The target is caltractin, also called centrin, a calcium-binding protein from the green algal order Chlamydomonadales. The sequence used here may be only one domain of it.

Target sequence: MTAKMGERDSREEIIKAFRLFDDDGSGTITLKDLRRVAKELGENLTDEELQEMIDEADRDGDGEINEEEFIRIMKKTSLF

The site is a mostly helical surface where hydrophobic residues such as L20, F21, L34, M53 and M74 lie among charged ones such as E13, K16, E52 and E56. An 82-residue minibinder meets it with its second and third helices.

Starting design: GPPSESLEERVERISKKLDRLFERAEKEGEYNLEEIFEYIIELIRVVENSPEATEKHYKKVAKYFLRHWRLIRIYDRLQAQQ

Computed backbone of the complex, before any changes:
């Protein structure tokens, strides 16, 4: 059964993914977290690219991404 | 028809779809962002609901989320130019 689920039903899955990025359990995703995850996964992302990803998601400008900011950026594709 | 898919077969099938979608976006500029998101969510559900899932499967999920996050940034830049 691959029934279509409402857009709100994906929040739990996005939060679970957030926790995969937050390796140290700090409650936020930092540049240091992204750098470590990208290297571990073999992704060829520069520090400039990683910083830009944080800057785009970081609504409060504190340099870190909380769960709500992560959810917002991941669901941004619905703006089609 | 065949029996139900194993965890590895489901993960592989979903991953192939994602790899193709990411390749089209990254190499051909075809940004199917909603479809990518839907397959990533399906992958998480498969992994989370499978007692057989291991760290390897969770790392694959994280990898696709990272690529998706990067792709959204690229798409937003292209939209701002329009």
């Amino acid at each position: 059964m691959t029934a279509k689920m409402g857009e709100r039903d994906s929040r739990e899955e996005i939060i679970k993914a957030f926790r995969l990025f937050d390796d140290d359990g700090s409650g936020t995703i930092t540049l240091k977290d992204l750098r470590r995850v990208a290297k571990e996964l073999g992704e060829n992302l520069t520090d400039e690219e990683l910083q830009e990803m944080i800057d785009e998601a970081d609504r409060d400008g504190d340099g870190e991404i909380n769960e709500e900011e992560f959810i917002r950026i991941m669901k941004k594709t619905s703006l089609f | 028809g065949p029996p139900s898919e194993s965890l590895e077969e489901r993960v592989e099938r979903i991953s192939k779809k994602l790899d193709r979608l990411f390749e089209r976006a990254e190499k051909e500029g075809e940004y199917n962002l909603e479809e990518i998101f839907e397959y990533i969510i399906e992958l998480i559900r498969v992994v989370e609901n499978s007692p057989e899932a291991t760290e390897k499967h969770y790392k694959k999920v994280a990898k696709y989320f990272l690529r998706h996050w990067r792709l959204i940034r690229i798409y937003d830049r292209l939209q701002a130019q329009q």

All structures and binding effects described here are computed, not measured. Each variant is made from the best design so far and compared with it.

Would R45→F, which replaces a helix 2 arginine salt-bridged to target E13, make the binder better or worse? Worse, by prediction. Phenylalanine only grazes E13. An uncharged ring cannot pair with a carboxylate, and the lost bridge probably explains the drop.

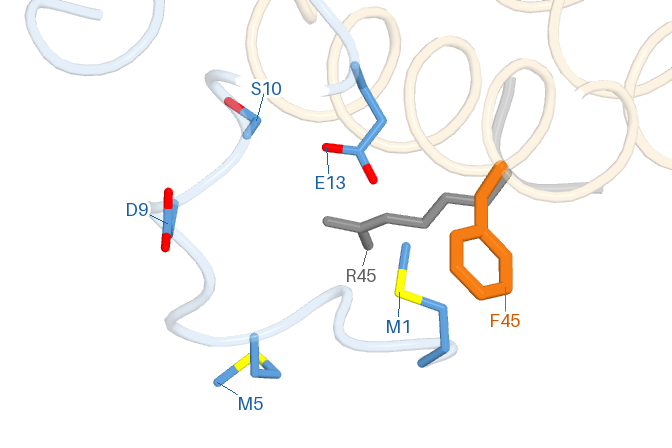
R45→F beside target D9, S10 and E13, with the old side chain in gray, the new one in orange and target residues in blue. Dashes in these pictures mark polar contacts in a single prediction; the text counts only contacts that most of the models share.

Is E55→D, which shortens a helix 3 acid lying near the like-charged target E40, predicted to strengthen binding? No, it appears comparable. The aspartate has no lasting contact with the target. Elsewhere, binder R73 and R77 gain salt bridges to target E56 and E52, while binder L33 leaves target F80. Any relief from repulsion seems small or offset.

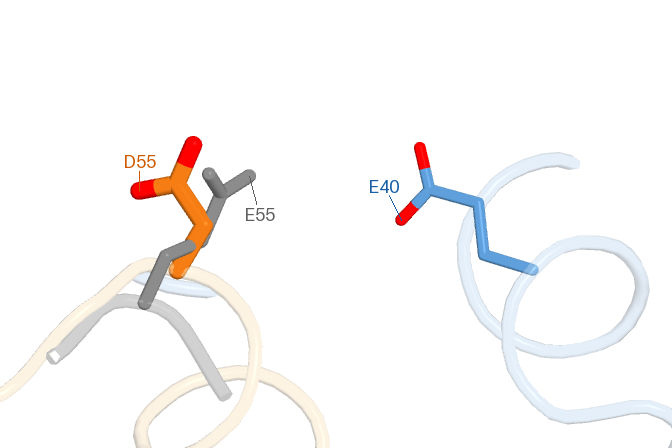
E55→D with target E40.

What does E48→K do, reversing the charge of a helix 2 residue that pairs with target K16? It sharply erodes predicted binding. The lysine bridges to target E12 and E13 instead, but these pairs evidently do not compensate. A positive charge so near K16 is the likely problem.

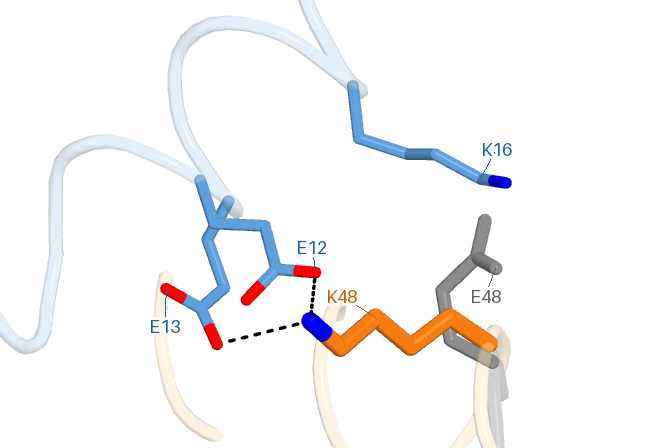
E48→K with target E12, E13 and K16.

How does E48→L compare, with a neutral side chain replacing that same partner of target K16? It is predicted to bind about as well as the best design so far. Leucine lies against K16 without a salt bridge. Packing on the lysine's hydrocarbon stem may stand in for the charge pair, which suggests that avoiding a positive charge here matters more than keeping a negative one.

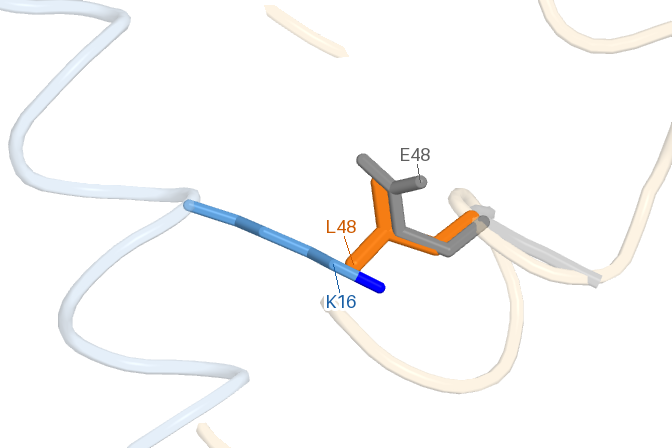
E48→L with target K16.

Does E34→R/L66→A destabilize the complex? Binder E34 only brushes target T77, while L66 in helix 3 rests against target F21, A38, E43 and L45. Yes, the modelled association becomes less stable. R34 gains a hydrogen bond to the backbone of target S78 and contact with F80, but A66 reaches only F21. Space left empty by the small alanine is a plausible cause, though neither change is tested alone.

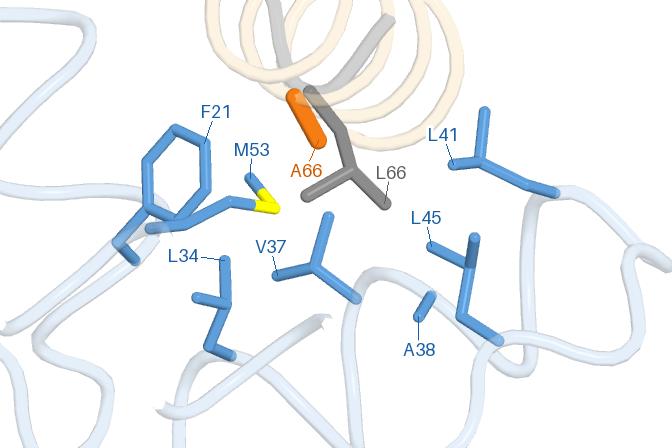
L66→A among target F21, L34, A38, L41 and L45.

Is L33→S/W69→N predicted to bind better or worse? Binder L33 touches target T77 and F80. W69 sits among target L34, M53, A57, I65, F70 and M74 and hydrogen-bonds to the backbone of M53. The variant is predicted to be far worse, and it cannot be placed reliably on the target, so its contacts are unknown. A small polar asparagine would fill the tryptophan's hydrophobic pocket poorly, but the loss of L33 may also contribute.

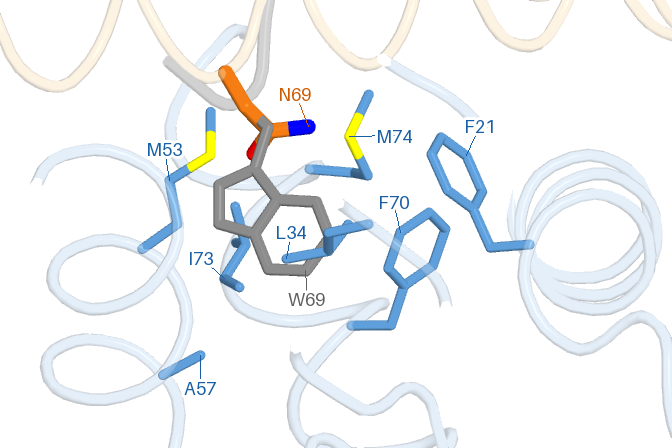
W69→N with target L34, M53, A57, F70 and M74.

Is E48→D/R77→K predicted to bind more strongly? Binder E48 pairs with target K16, and R77 makes only glancing contact with target E52. Yes, its computed binding is stronger, and both changes are carried forward. D48 keeps the packing and salt bridge with K16, while K77 forms a bridge to E52. The new side chains may suit these charge pairs better, though the gain cannot be assigned to either change.

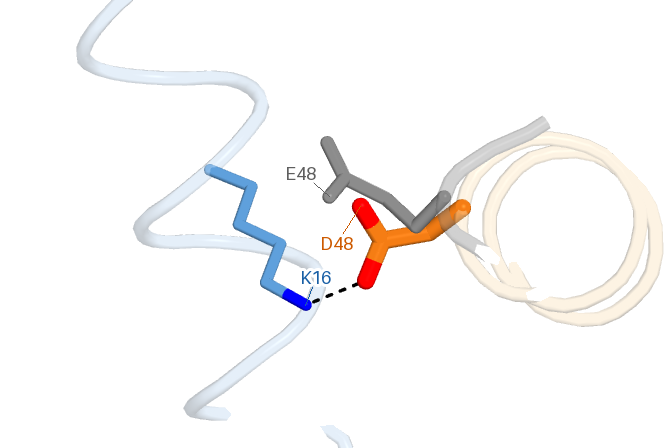
E48→D with target K16.

How does F65→L affect binding, given that this helix 3 ring contacts target A17, F21 and M74? It erodes predicted binding. Leucine keeps A17 and F21 but no longer reaches M74, and binder I44 loses contact with A17. The smaller side chain probably underfills this hydrophobic patch.

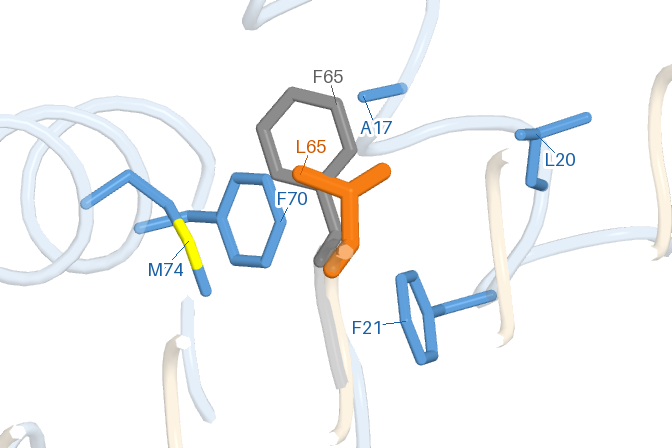
F65→L with target A17, F21, F70 and M74.

How does L66→I fare, swapping the leucine against target F21, A38, E43 and L45 for its isomer? It is predicted to bind more weakly. Isoleucine keeps F21 and A38 but trades E43 and L45 for target L34 and V37. Binder R45, F65 and W69 gain contacts with target D9, F70 and I54 respectively, while binder I44 loses A17. Branching next to the backbone may fit this spot less well, despite the identical size.

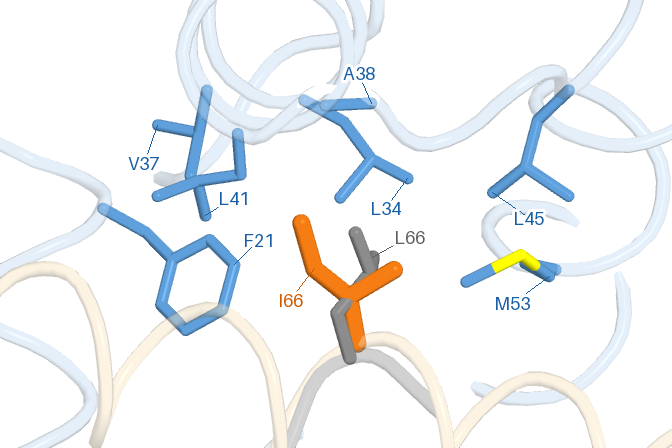
L66→I among target F21, L34, V37, A38 and L45.

Does D76→K make the association less stable? This helix 3 aspartate bridges to target K76 but also lies against the like-charged target E56. No, predicted stability is about the same. The new lysine bridges to E56 and sits close to the target's K76, and binder F37 gains contact with target T77. With opposite charges as neighbors, the reversal seems simply to exchange which one attracts and which repels.

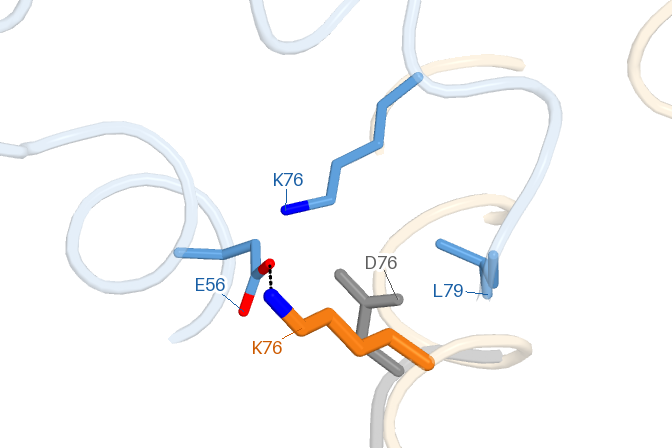
D76→K with target E56, K76 and L79.

Would L33→M/F65→Y be better or worse, where binder L33 touches target T77 and F65 touches target A17, F21 and M74? Far worse, by prediction. Both new residues keep those partners, and binder R73 adds contact with target E56, so the contacts do not explain the drop. Burying tyrosine's hydroxyl in a hydrophobic patch could be costly, but the methionine cannot be ruled out.

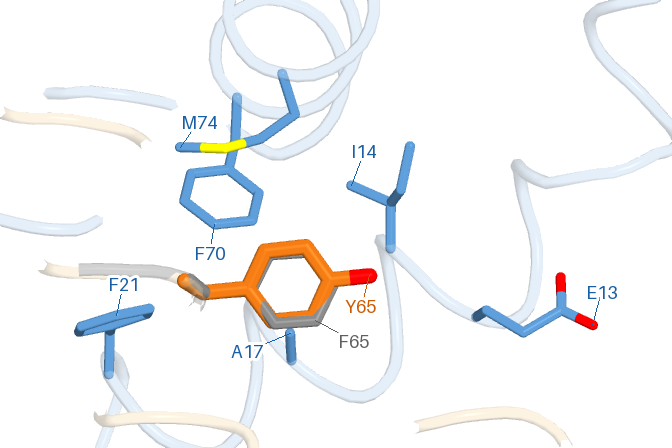
F65→Y with target A17, F21, F70 and M74.

Is K59→V, at a helix 3 lysine resting on target L41, predicted to tighten binding? No, it is expected to bind more weakly. Valine still touches L41, so the contacts offer no clear reason. It does favor helices less than lysine, and it removes a positive charge near target E40; either might matter.

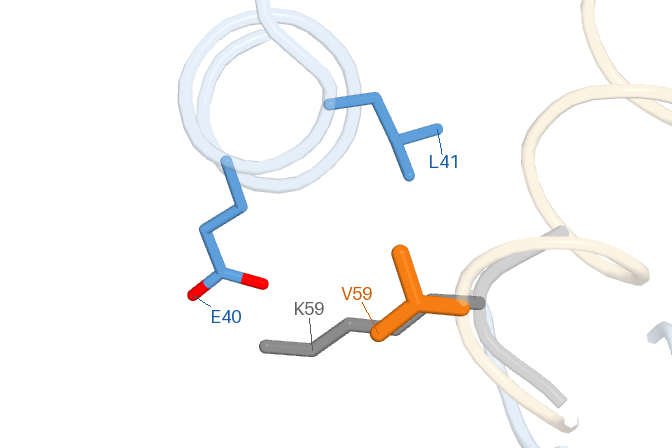
K59→V with target E40 and L41.

What happens with Y58→V, which replaces a helix 3 ring lying on target L20? Predicted binding falls steeply. Valine still meets L20, but binder I44 loses target A17. The broad ring probably covers the leucine far better and may help keep neighboring residues seated.

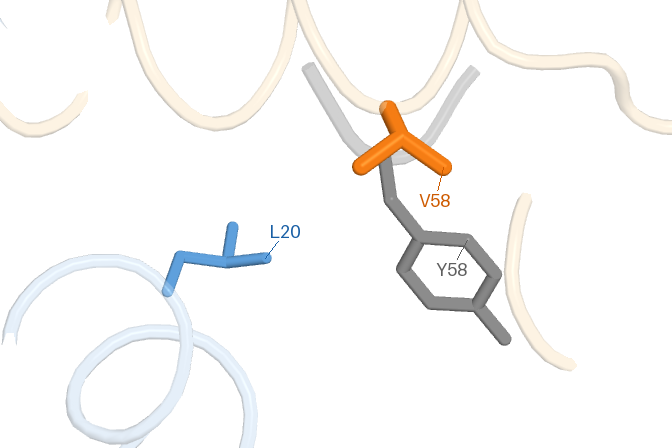
Y58→V with target L20.

How does D76→M compare, removing the charge that pairs with target K76 and lies against target E56? It is predicted to bind more tightly and becomes the best design so far. Methionine packs against both residues, while binder F37 gains target T77 and binder I72 gains target M74. Unlike aspartate or lysine, a neutral chain can lie between these opposite charges without repelling either, which likely explains the gain.

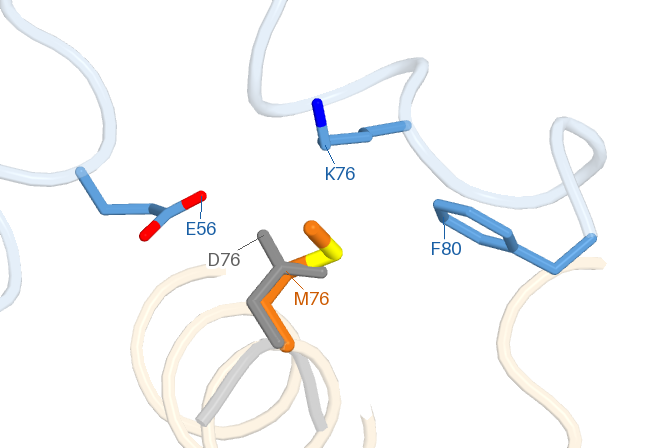
D76→M with target E56, K76 and F80.

Does R73→V weaken the complex, given that this helix 3 arginine touches target E52 and M53 and salt-bridges to E52? No, the computed association becomes more stable, and the change is kept. Valine contacts E52, M53 and E56. Binder R70 now bridges to E52 and touches target E49, and binder K63 gains contact with target E43. A compact hydrophobic residue may suit the spot beside M53 while a neighbor takes over the charge pairing.

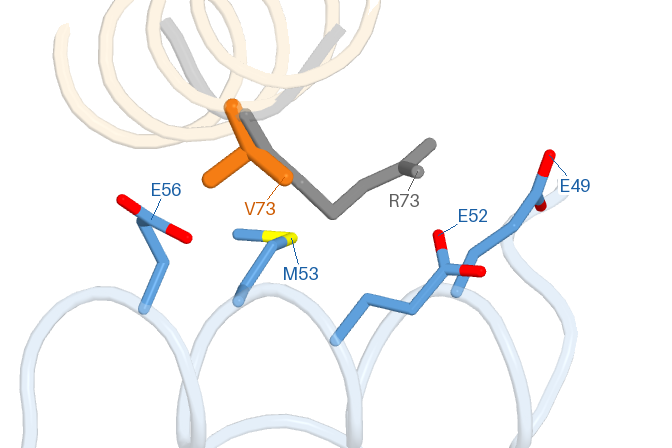
R73→V with target E49, E52, M53 and E56.

Would R70→N be better or worse, replacing an arginine that lies against target L45, E49 and M53 and bridges to E49 and E52? Neither; predicted binding is about the same. Asparagine retains only M53, and binder K77 loses its packing against E52. The contacts alone would suggest a loss. Perhaps these bridges gain little over contact with water.

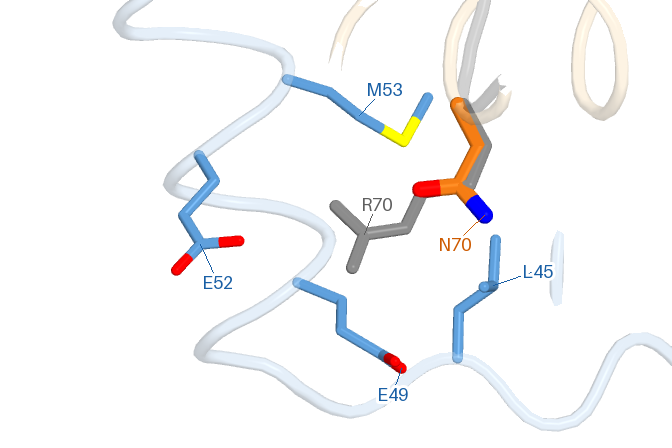
R70→N with target L45, E49, E52 and M53.

Is I72→V, which trims a helix 3 residue touching target I73, M74 and K76, predicted to bind more strongly? No, it appears comparable. Valine keeps I73 and K76 but loses M74. The extra reach of isoleucine seems to add little here.

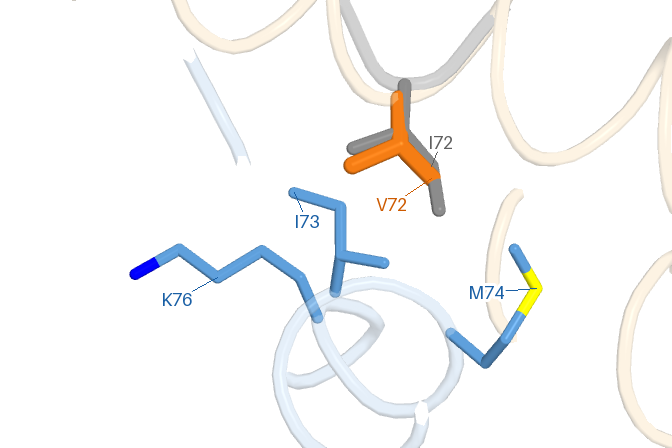
I72→V with target I73, M74 and K76.

How does Y75→H change binding at a helix 3 position resting on target L79? It leaves predicted binding as is. Histidine also touches L79, so a smaller, more polar ring appears sufficient against this loop residue.

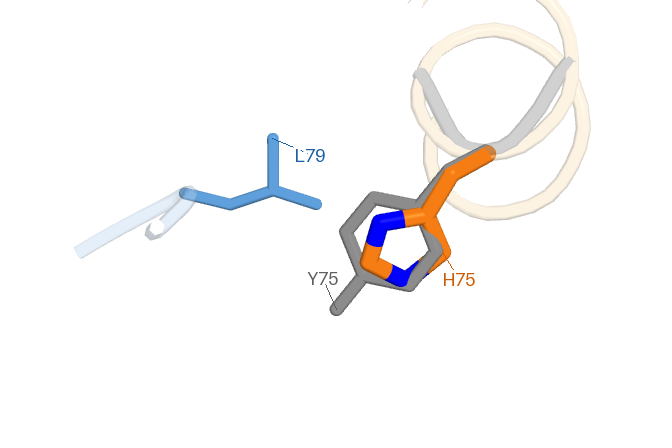
Y75→H with target L79.

The best design overall carries E48→D/R73→V/D76→M/R77→K. It is predicted to bind far better than the starting design, and its interface is modelled with confidence.

Final design: GPPSESLEERVERISKKLDRLFERAEKEGEYNLEEIFEYIIELIRVVDNSPEATEKHYKKVAKYFLRHWRLIVIYMKLQAQQ

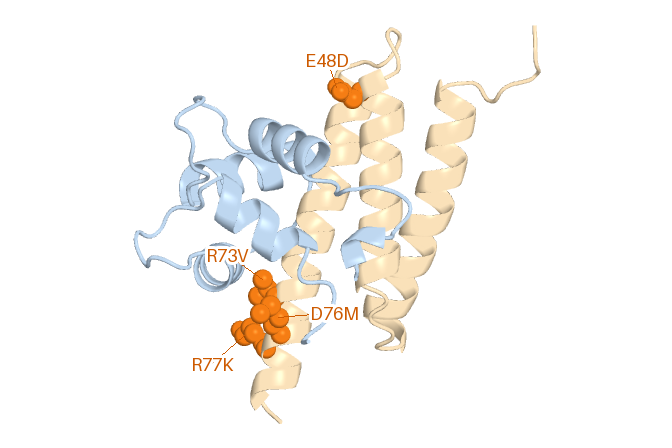
The final complex, with the target in pale blue, the binder in pale orange and the side chains that differ from the start as orange spheres.

What does this target want from a binder? The predictions favor a hydrophobic face on helix 3, with large, well-fitting side chains: Y58 over target L20, F65 against A17, F21 and M74, and L66 against F21, A38 and L45. Binder W69 fills the pocket around target L34, M53 and F70, though it is only changed alongside another residue. On helix 2, F37, I41 and I44 extend this face and are untested.

Around that core, the predictions favor R45 opposite target E13, lysine over valine at 59, and an acid or leucine at 48 opposite target K16. Neutral side chains do best at 73 and 76, with valine beside target M53 and methionine between target E56 and K76. Lysine at 77, near target E52, is favored in combination with D48. Binder positions 55, 70, 72 and 75 tolerate the changes tried.

The predictions argue against a positive charge at 48, smaller residues at 58 and 65, isoleucine at 66 and, less certainly, alanine at 66, tyrosine at 65 or a small polar residue at 69. They also caution against judging a design by its salt bridges, since some can be given up with no expected loss of binding.